# Substitutions in an antibody Fv against a Brachybacterium cupin

A phenylalanine on one strand of this Brachybacterium cupin marked the binding site, forming a hydrophobic patch with nearby aliphatic side chains amid polar and charged residues. All structures and binding outcomes here were computed, and none was tested by experiment.

Target: MVALTNVITLAIDRAREAADGHYTHHLVRTGPLQQTVIALREGVRFQEHDSQVPGTLYILRGAIRVDAAEPFVLQSGTLHEMPPHRRSFEAIQDTVMLLTAVPGPASVEGEDIVYVLPPA

Starting design: VH: QVQLVQSGAEVKKPGASVKVSCKASGYTFTDHNISWVRQAPGQGIEWMGWITTYNGNTNYAQKVQGRVTMTTDRSTSTAYMDLRSLRSDDTAVYYCARDGPFSIFDPDSYSALGVWGQGTTVTVSS VL: DVVMTQSPLSLPVTLGQPASISCRSSQSLEHNIGDNRLNWFQQRPGQSPRRLIYKVSNRDSGVPDRFSGSGSGTDFTLKISRVEAEDVGFYYCMQDALKPYTFGGGTKVEIK

Predicted structure:
């Protein structure tokens, strides 16, 4: 069991020191489920495009601006479902979020699931 | 094809300024940061800073802090590096290079300085 | 700043023979667990630097498989399995783990 409070503090400190302003820490990689803590220094921008990976961002601390027709902000305590199309995001504060994702979109019938990961 | 094309060589006197341009093509300009590096004759490579093309934020190396300004023009997909109060030891070849991008689902895809411009020779002499 | 120390400074090699260049950092380059931020660049005479390898061992597109990188923590190596005439030039390691980006002093590779 991992206390997220401890991970948040470490992750922010690591992101502040990193050359590119981000830090990732994989918490769970169990079968198709991935949970990753991601810290971003204020001003760091990221984008996702052509994503077939279902996922959510939960903002643990800070805030993220989402580029859309009308831009909006994800505040701490917000759960955001990742859109299936290209979006750009900017940390408007030092931010820590929990990414939950299910890479490998293929599933098969029955109790056995065969994971087919998307190309890298 | 991804390409960074820089402005031509410059000869300057001490105390002057130089502004080097870096025009990007073959990709979405605001998806990647631009770094500037320089290489004095017979010397190694020194990083000068980067600019975040999306929002204009800059990070300068301490050695040039106060004398350098990095800017972008999104409408022309062009980055600029303006170095002021030139000294003879600023004589170098100046390069722009493309960083990034960062993807949350694939953070390992990020890479620094993956595409370089052809270089711009700046000579500072009396 | 992270100090990057390369050795040797000059590396004369016989055509067709292997070459090995060492790079040592003053601090660990491991940022994420298992993710070492060490890169290798080639600069042929009169040309811009060209990235060969990023994150220790990943070859860039179009880089021949005779180039390989290895290492972790503070010690890294670039190997050329069989040196060709076109491999003449300078080689630099560079770290992008911590600000500012810093480069090694370079290794001149030349044919004996």
């Amino acid at each position: 069991m991992v206390a997220l409070t401890n991970v948040i503090t470490l992750a922010i400190d690591r992101a502040r020191e990193a050359a590119d302003g981000h830090y990732t820490h994989h918490l769970v990689r169990t079968g198709p489920l991935q949970q990753t803590v991601i810290a971003l220094r204020e001003g760091v921008r990221f984008q996702e495009h052509d994503s077939q990976v279902p996922g959510t961002l939960y903002i643990l601390r800070g805030a993220i601006r989402v580029d859309a027709a009308e831009p909006f902000v994800l505040q701490s305590g917000t759960l955001h479902e990742m859109p299936p199309h290209r979006r750009s995001f900017e940390a408007i504060q030092d931010t820590v979020m929990l990414l939950t994702a299910v890479p490998g979109p293929a599933s098969v019938e029955g109790e056995d699931i065969v994971y087919v990961l998307p190309p890298a | 094809q991804v390409q960074l094309v820089q402005s031509g060589a410059e000869v300057k006197k001490p105390g002057a300024s130089v502004k080097v341009s870096c025009k990007a093509s073959g990709y979405t300009f605001t998806d990647h940061n631009i770094s500037w590096v320089r290489q004095a004759p017979g010397q190694g490579i020194e990083w000068m800073g980067w600019i975040t093309t999306y929002n204009g934020n800059t990070n300068y190396a301490q050695k040039v802090q106060g004398r350098v300004t990095m800017t972008t023009d999104r409408s022309t997909s062009t980055a600029y590096m303006d170095l002021r109060s030139l000294r003879s030891d600023d004589t170098a070849v100046y390069y722009c290079a493309r960083d990034g991008p960062f993807s949350i689902f694939d953070p390992d895809s990020y890479s620094a300085l993956g595409v370089w411009g052809q270089g711009t020779t700046v000579t500072v002499s009396s | 700043d992270v100090v990057m120390t390369q050795s040797p400074l000059s590396l004369p090699v016989t055509l067709g023979q292997p070459a090995s260049i060492s790079c040592r950092s003053s601090q660990s380059l491991e940022h994420n667990i298992g993710d070492n931020r060490l890169n290798w660049f080639q600069q042929r005479p009169g040309q811009s630097p060209r990235r060969l390898i990023y994150k220790v061992s990943n070859r860039d597109s179009g880089v021949p498989d005779r180039f390989s990188g290895s290492g972790s923590g503070t010690d890294f190596t670039l190997k050329i399995s069989r040196v060709e005439a076109e491999d003449v030039g300078f080689y630099y390691c560079m770290q992008d783990a911590l600000k500012p980006y810093t480069f090694g002093g370079g290794t001149k590779v030349e044919i004996k």

Numbering runs sequentially along each chain rather than by an antibody scheme. At the start, heavy-chain Phe102 and Ile104 in CDR-H3 lay against that phenylalanine, target Phe46, while the light chain met the target between Glu17 and Thr24.

## Heavy-chain S103N, light-chain L98N and K99Y

These substitutions scored far below the starting design. Heavy-chain Ser103 had grazed target Gln47, while light-chain Leu98 and Lys99 had rested on target Glu17 and Ala19. The candidate could not be placed reliably, so the cause stayed unresolved.

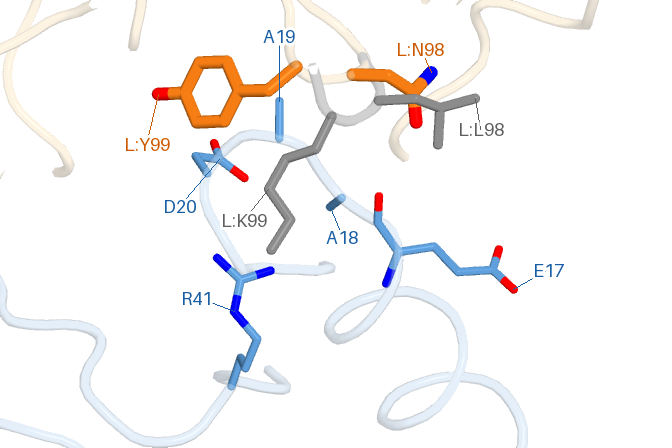
Light-chain K99Y and L98N near target Glu17, Ala19 and Arg41, with old side chains gray, new ones orange and target residues blue. Here and below, any dashes link polar atoms that lie close in one sampled model; the text counts only contacts that most of the models share.

## Heavy-chain D31A and Y54K, light-chain H31W

Predicted binding was greatly reduced. Heavy-chain Asp31 had formed a salt bridge with target Arg86, heavy-chain Tyr54 had lain against target Arg45, and light-chain His31 against target Ala18 and Tyr23. Alanine cannot keep that bridge and lysine might repel Arg45, but no dependable pose was available to check.

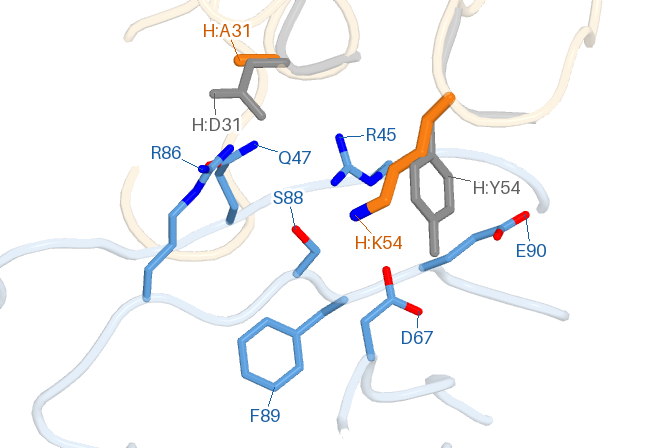
Heavy-chain Y54K and D31A, overlaid on the earlier pose near target Arg45, Asp67 and Arg86.

## Heavy-chain D31E and N55L, light-chain H31V

This candidate was inferior by the score, and its placement was uncertain. Heavy-chain Asn55 and light-chain His31 had hydrogen-bonded to the target backbone at Gly43 and His22. Leucine and valine side chains cannot do so, a possible cost even though D31E preserved the charge.

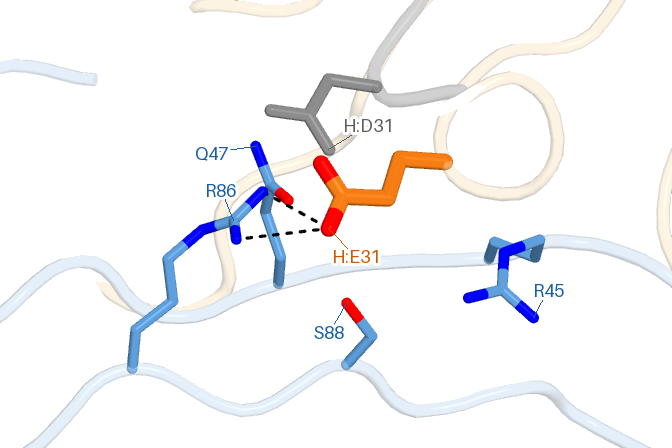
Heavy-chain D31E near target Arg45, Gln47 and Arg86.

## Heavy-chain T30Y and D106N, light-chain R37L

Together these were predicted to weaken binding sharply. R37L removed the charge that had paired with target Asp20. Heavy-chain Thr30 had bonded through its backbone to target Arg45, and heavy-chain Asp106 had lacked a steady partner. With no trustworthy pose, the salt bridge was only one suspect.

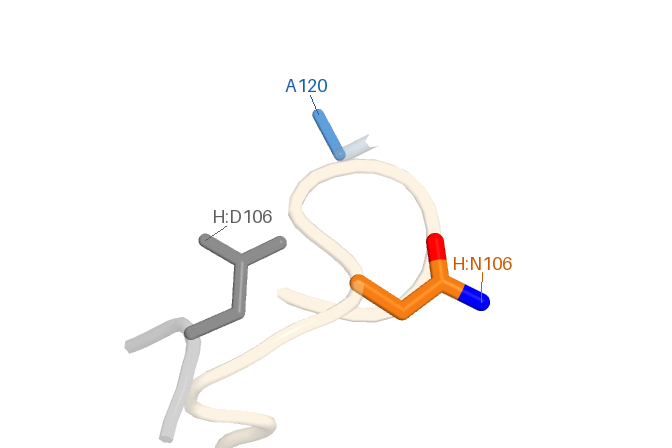
Heavy-chain D106N, overlaid on the earlier pose near target Ala120.

## Heavy-chain W50F, light-chain N32Y and K99W

The combination scored far below the working design and gave no clear binding geometry. Light-chain Asn32 had hydrogen-bonded to target Thr24, an arrangement that a bulky tyrosine might disrupt. The other substitutions both altered residues beside target Ala19.

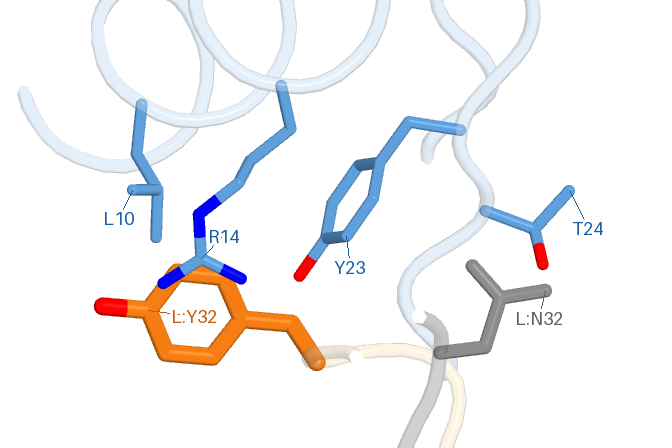
Light-chain N32Y, overlaid on the earlier pose near target Arg14, Tyr23 and Thr24.

## Heavy-chain T30Y and F102Y, light-chain Y101S

Predicted binding was reduced. Heavy-chain Phe102 had nestled among target His22, Leu40 and Phe46, where an added hydroxyl could be costly to bury, and Y101S removed a ring from target Ala19. An unreliable pose left both explanations tentative.

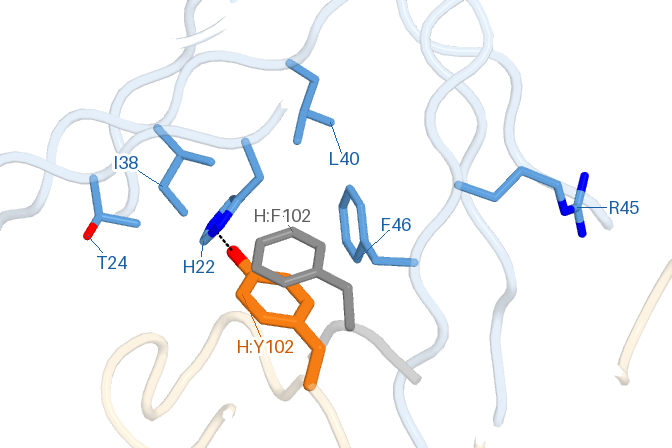
Heavy-chain F102Y among target His22, Ile38, Leu40 and Phe46.

## Heavy-chain D99E, light-chain V56A and K99I

This candidate scored about level with the working design and was not kept. Light-chain Ile99 preserved the contact with target Ala19 and removed a positive charge near target Arg41, without evident net benefit. The other positions made no lasting target contact before or after.

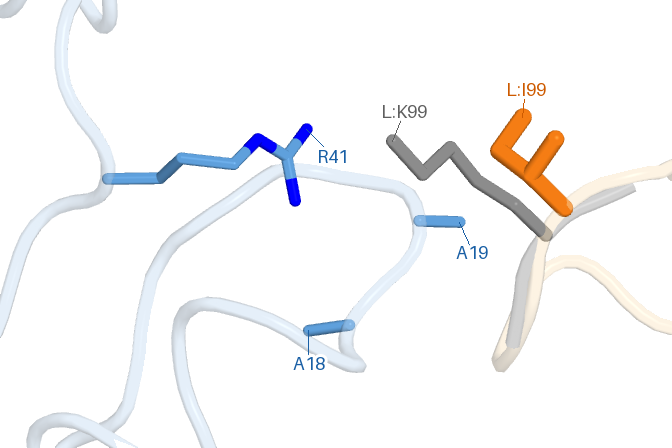
Light-chain K99I beside target Ala18, Ala19 and Arg41.

## Light-chain D35E

Predicted binding improved, and this candidate became the working design. Neither aspartate nor glutamate touched the target consistently. Elsewhere, light-chain His31 gained packing and a backbone hydrogen bond with target Arg14, while heavy-chain Asp31 lost its hydrogen bond to target Gln47. The benefit may have come indirectly, through an adjustment of CDR-L1.

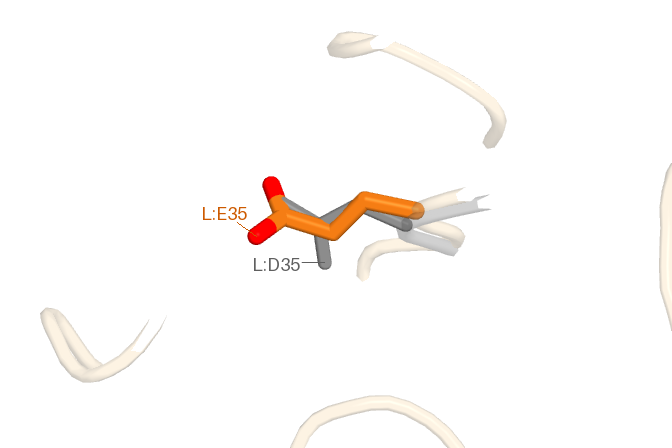
Light-chain D35E, with no target residue close enough to draw.

## Heavy-chain Y54R, light-chain A97K and L98V

These scored below the working design. Heavy-chain Arg54 formed a salt bridge with target Asp67 but sat near target Arg45 and Arg65, so repulsion may have outweighed the gain. Light-chain Lys97 kept the backbone hydrogen bond to target Ala19, whereas the shorter light-chain Val98 only brushed target Glu17. Light-chain His31 also lost packing against target Arg14 and Ala18.

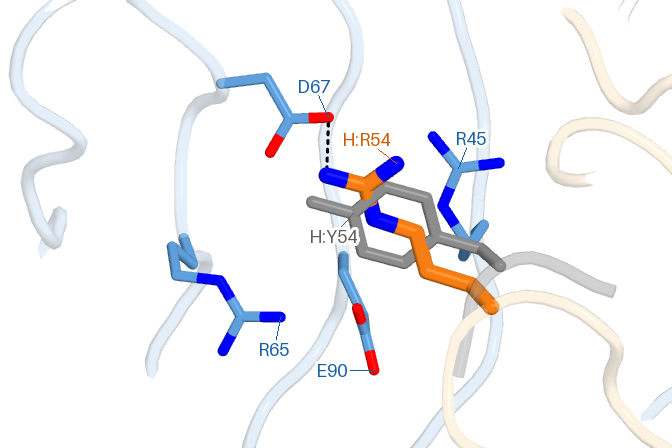
Heavy-chain Y54R among target Arg45, Arg65, Asp67 and Glu90.

## Heavy-chain T52Y, light-chain A97V and K99L

This set was superior by the score and was carried forward. Heavy-chain Thr52 had scarcely reached target Gly43, but the longer tyrosine hydrogen-bonded to target Arg41. Light-chain Leu99 still covered target Ala19 without placing a like charge near Arg41, and light-chain Val97 retained the backbone bond to Ala19. The earlier K99I candidate had removed the same charge without a gain, so charge relief alone was a doubtful explanation.

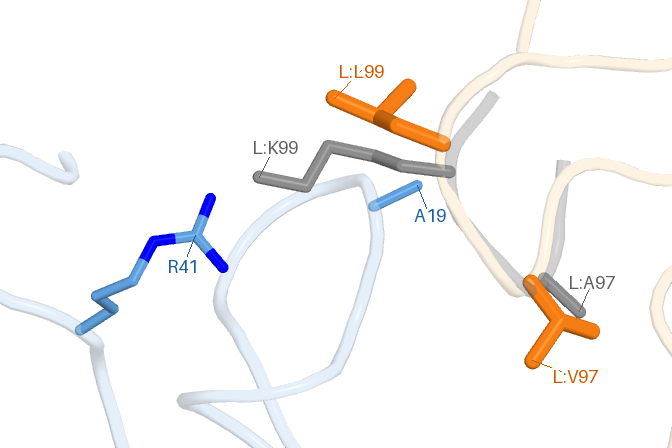
Light-chain A97V and K99L beside target Ala19 and Arg41.

## Heavy-chain N55P, D106F and S109Y

The substitutions were predicted to strengthen binding and joined the working design. Heavy-chain Asp106 and Ser109 had lacked steady contacts. In a shifted pose, Phe106 lay against target His49, Ser51, Leu117 and Pro118, and Tyr109 also met that proline. Heavy-chain Pro55 exchanged asparagine's hydrogen bond to target Gly43 for packing on target Arg45, which heavy-chain Tyr52 now touched too.

Aromatic rings suit leucine and proline surfaces, so covering the target's C-terminal stretch plausibly outweighed some packing lost elsewhere. This candidate alone could not apportion the credit.

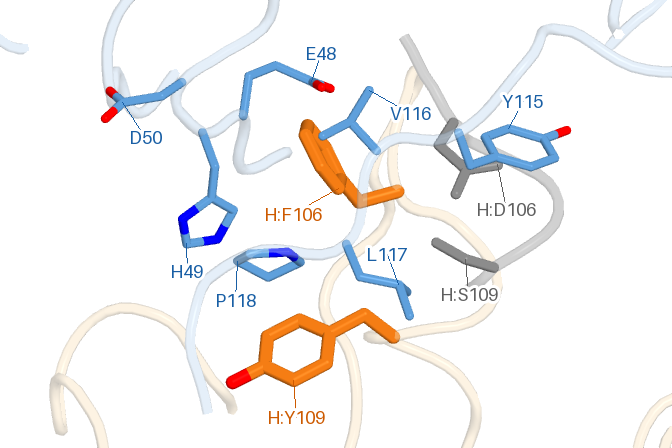
Heavy-chain D106F and S109Y near target His49, Leu117 and Pro118, with the old binder overlaid on the new pose.

## Heavy-chain F106N and Y109S, light-chain E35D

Predicted binding fell steeply. Heavy-chain Asn106 and Ser109 kept none of the rings' contacts, and light-chain position 35 remained without a partner. The pose moved, breaking hydrogen bonds from CDR-H3 to target Gln47 and Glu48. The rings may have held that loop in register, although undoing the helpful D35E could also have contributed.

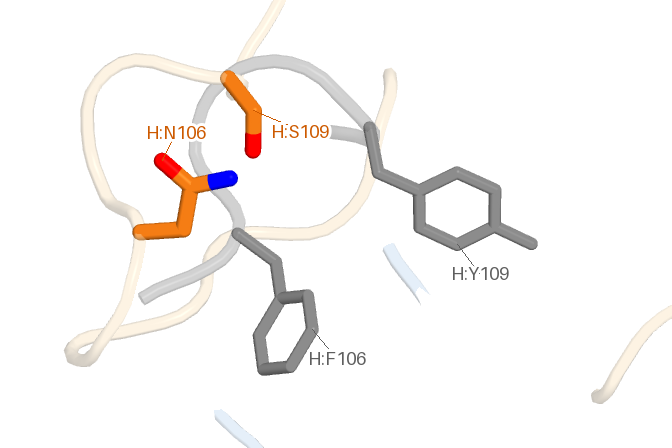
Heavy-chain F106N and Y109S, with the old binder overlaid on the new pose and no target residue near enough to draw.

## Heavy-chain T28V, Y52R and Y110R

By the score, this candidate was far inferior. Heavy-chain Tyr52 had leaned on target Arg45, and heavy-chain Tyr110 on target Gln47 and His49, also hydrogen-bonding to the latter. In an altered pose, both new arginines merely skimmed the target, suggesting that flexible cations replaced these rings poorly. Heavy-chain position 28 remained marginal beside target Arg86.

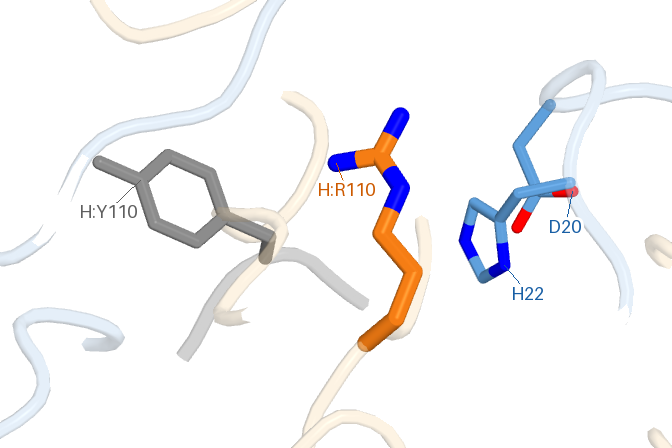
Heavy-chain Y110R near target Asp20 and His22, with the old binder overlaid on the new pose.

## Heavy-chain Y109S

This single reversion scored below the working design. Tyrosine had rested on target Pro118, whereas serine met target Val108 and Ile113 in a changed pose. Heavy-chain Tyr54 and Phe102 lost their backbone hydrogen bonds to target Arg45 and Gln47. The comparison isolated a benefit of heavy-chain Tyr109, probably in steadying the binder's orientation.

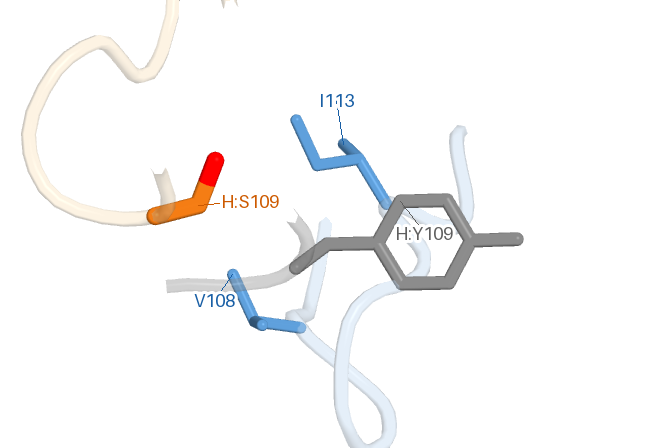
Heavy-chain Y109S near target Val108 and Ile113, with the old binder overlaid on the new pose.

## The resulting design and the target's preferences

The best design carried heavy-chain T52Y, N55P, D106F and S109Y with light-chain D35E, A97V and K99L. It scored far above the start, and its predicted interface was moderately confident.

Final design: VH: QVQLVQSGAEVKKPGASVKVSCKASGYTFTDHNISWVRQAPGQGIEWMGWIYTYPGNTNYAQKVQGRVTMTTDRSTSTAYMDLRSLRSDDTAVYYCARDGPFSIFFPDYYSALGVWGQGTTVTVSS VL: DVVMTQSPLSLPVTLGQPASISCRSSQSLEHNIGENRLNWFQQRPGQSPRRLIYKVSNRDSGVPDRFSGSGSGTDFTLKISRVEAEDVGFYYCMQDVLLPYTFGGGTKVEIK

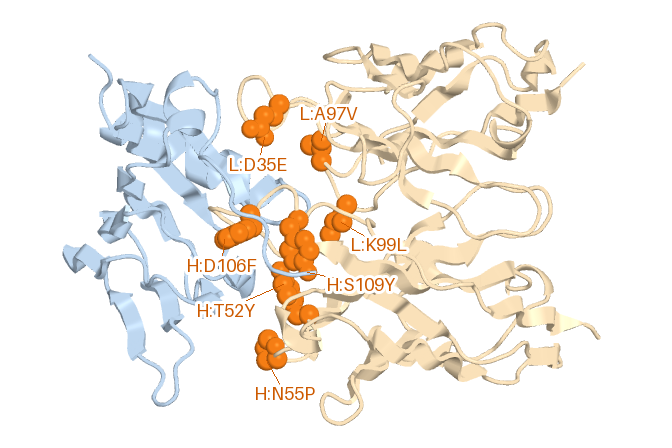
The final complex, with the target pale blue, the binder pale orange and side chains changed from the start as orange spheres.

The predictions favored a hydrophobic, largely aromatic CDR-H3. Heavy-chain Phe102, Ile104 and Phe105 covered the patch around target Ile38, Phe46 and Leu99, with backbone hydrogen bonds to target Gln47 and Glu48. Rings at heavy-chain 106, 109 and 110 extended the interface to target His49 and Pro118, though only Tyr109 was tested alone.

Around this core, they favored uncharged heavy-chain Tyr52, Tyr54 and Pro55 against target Arg45, an acid at heavy-chain 31 for target Arg86, and a base at light-chain 37 for target Asp20. Polar light-chain His31 and Asn32 bonded to the target backbone, aliphatic light-chain residues 97 to 99 lay by target Glu17 and Ala19, and light-chain Glu35 helped without direct contact.

Candidates fared worse when they put positive charge near target Arg45, removed CDR-H3 rings, or replaced light-chain His31 or Asn32 with more hydrophobic residues. Most of those changes came in groups, so the predictions argued against the combinations more firmly than against any one substitution.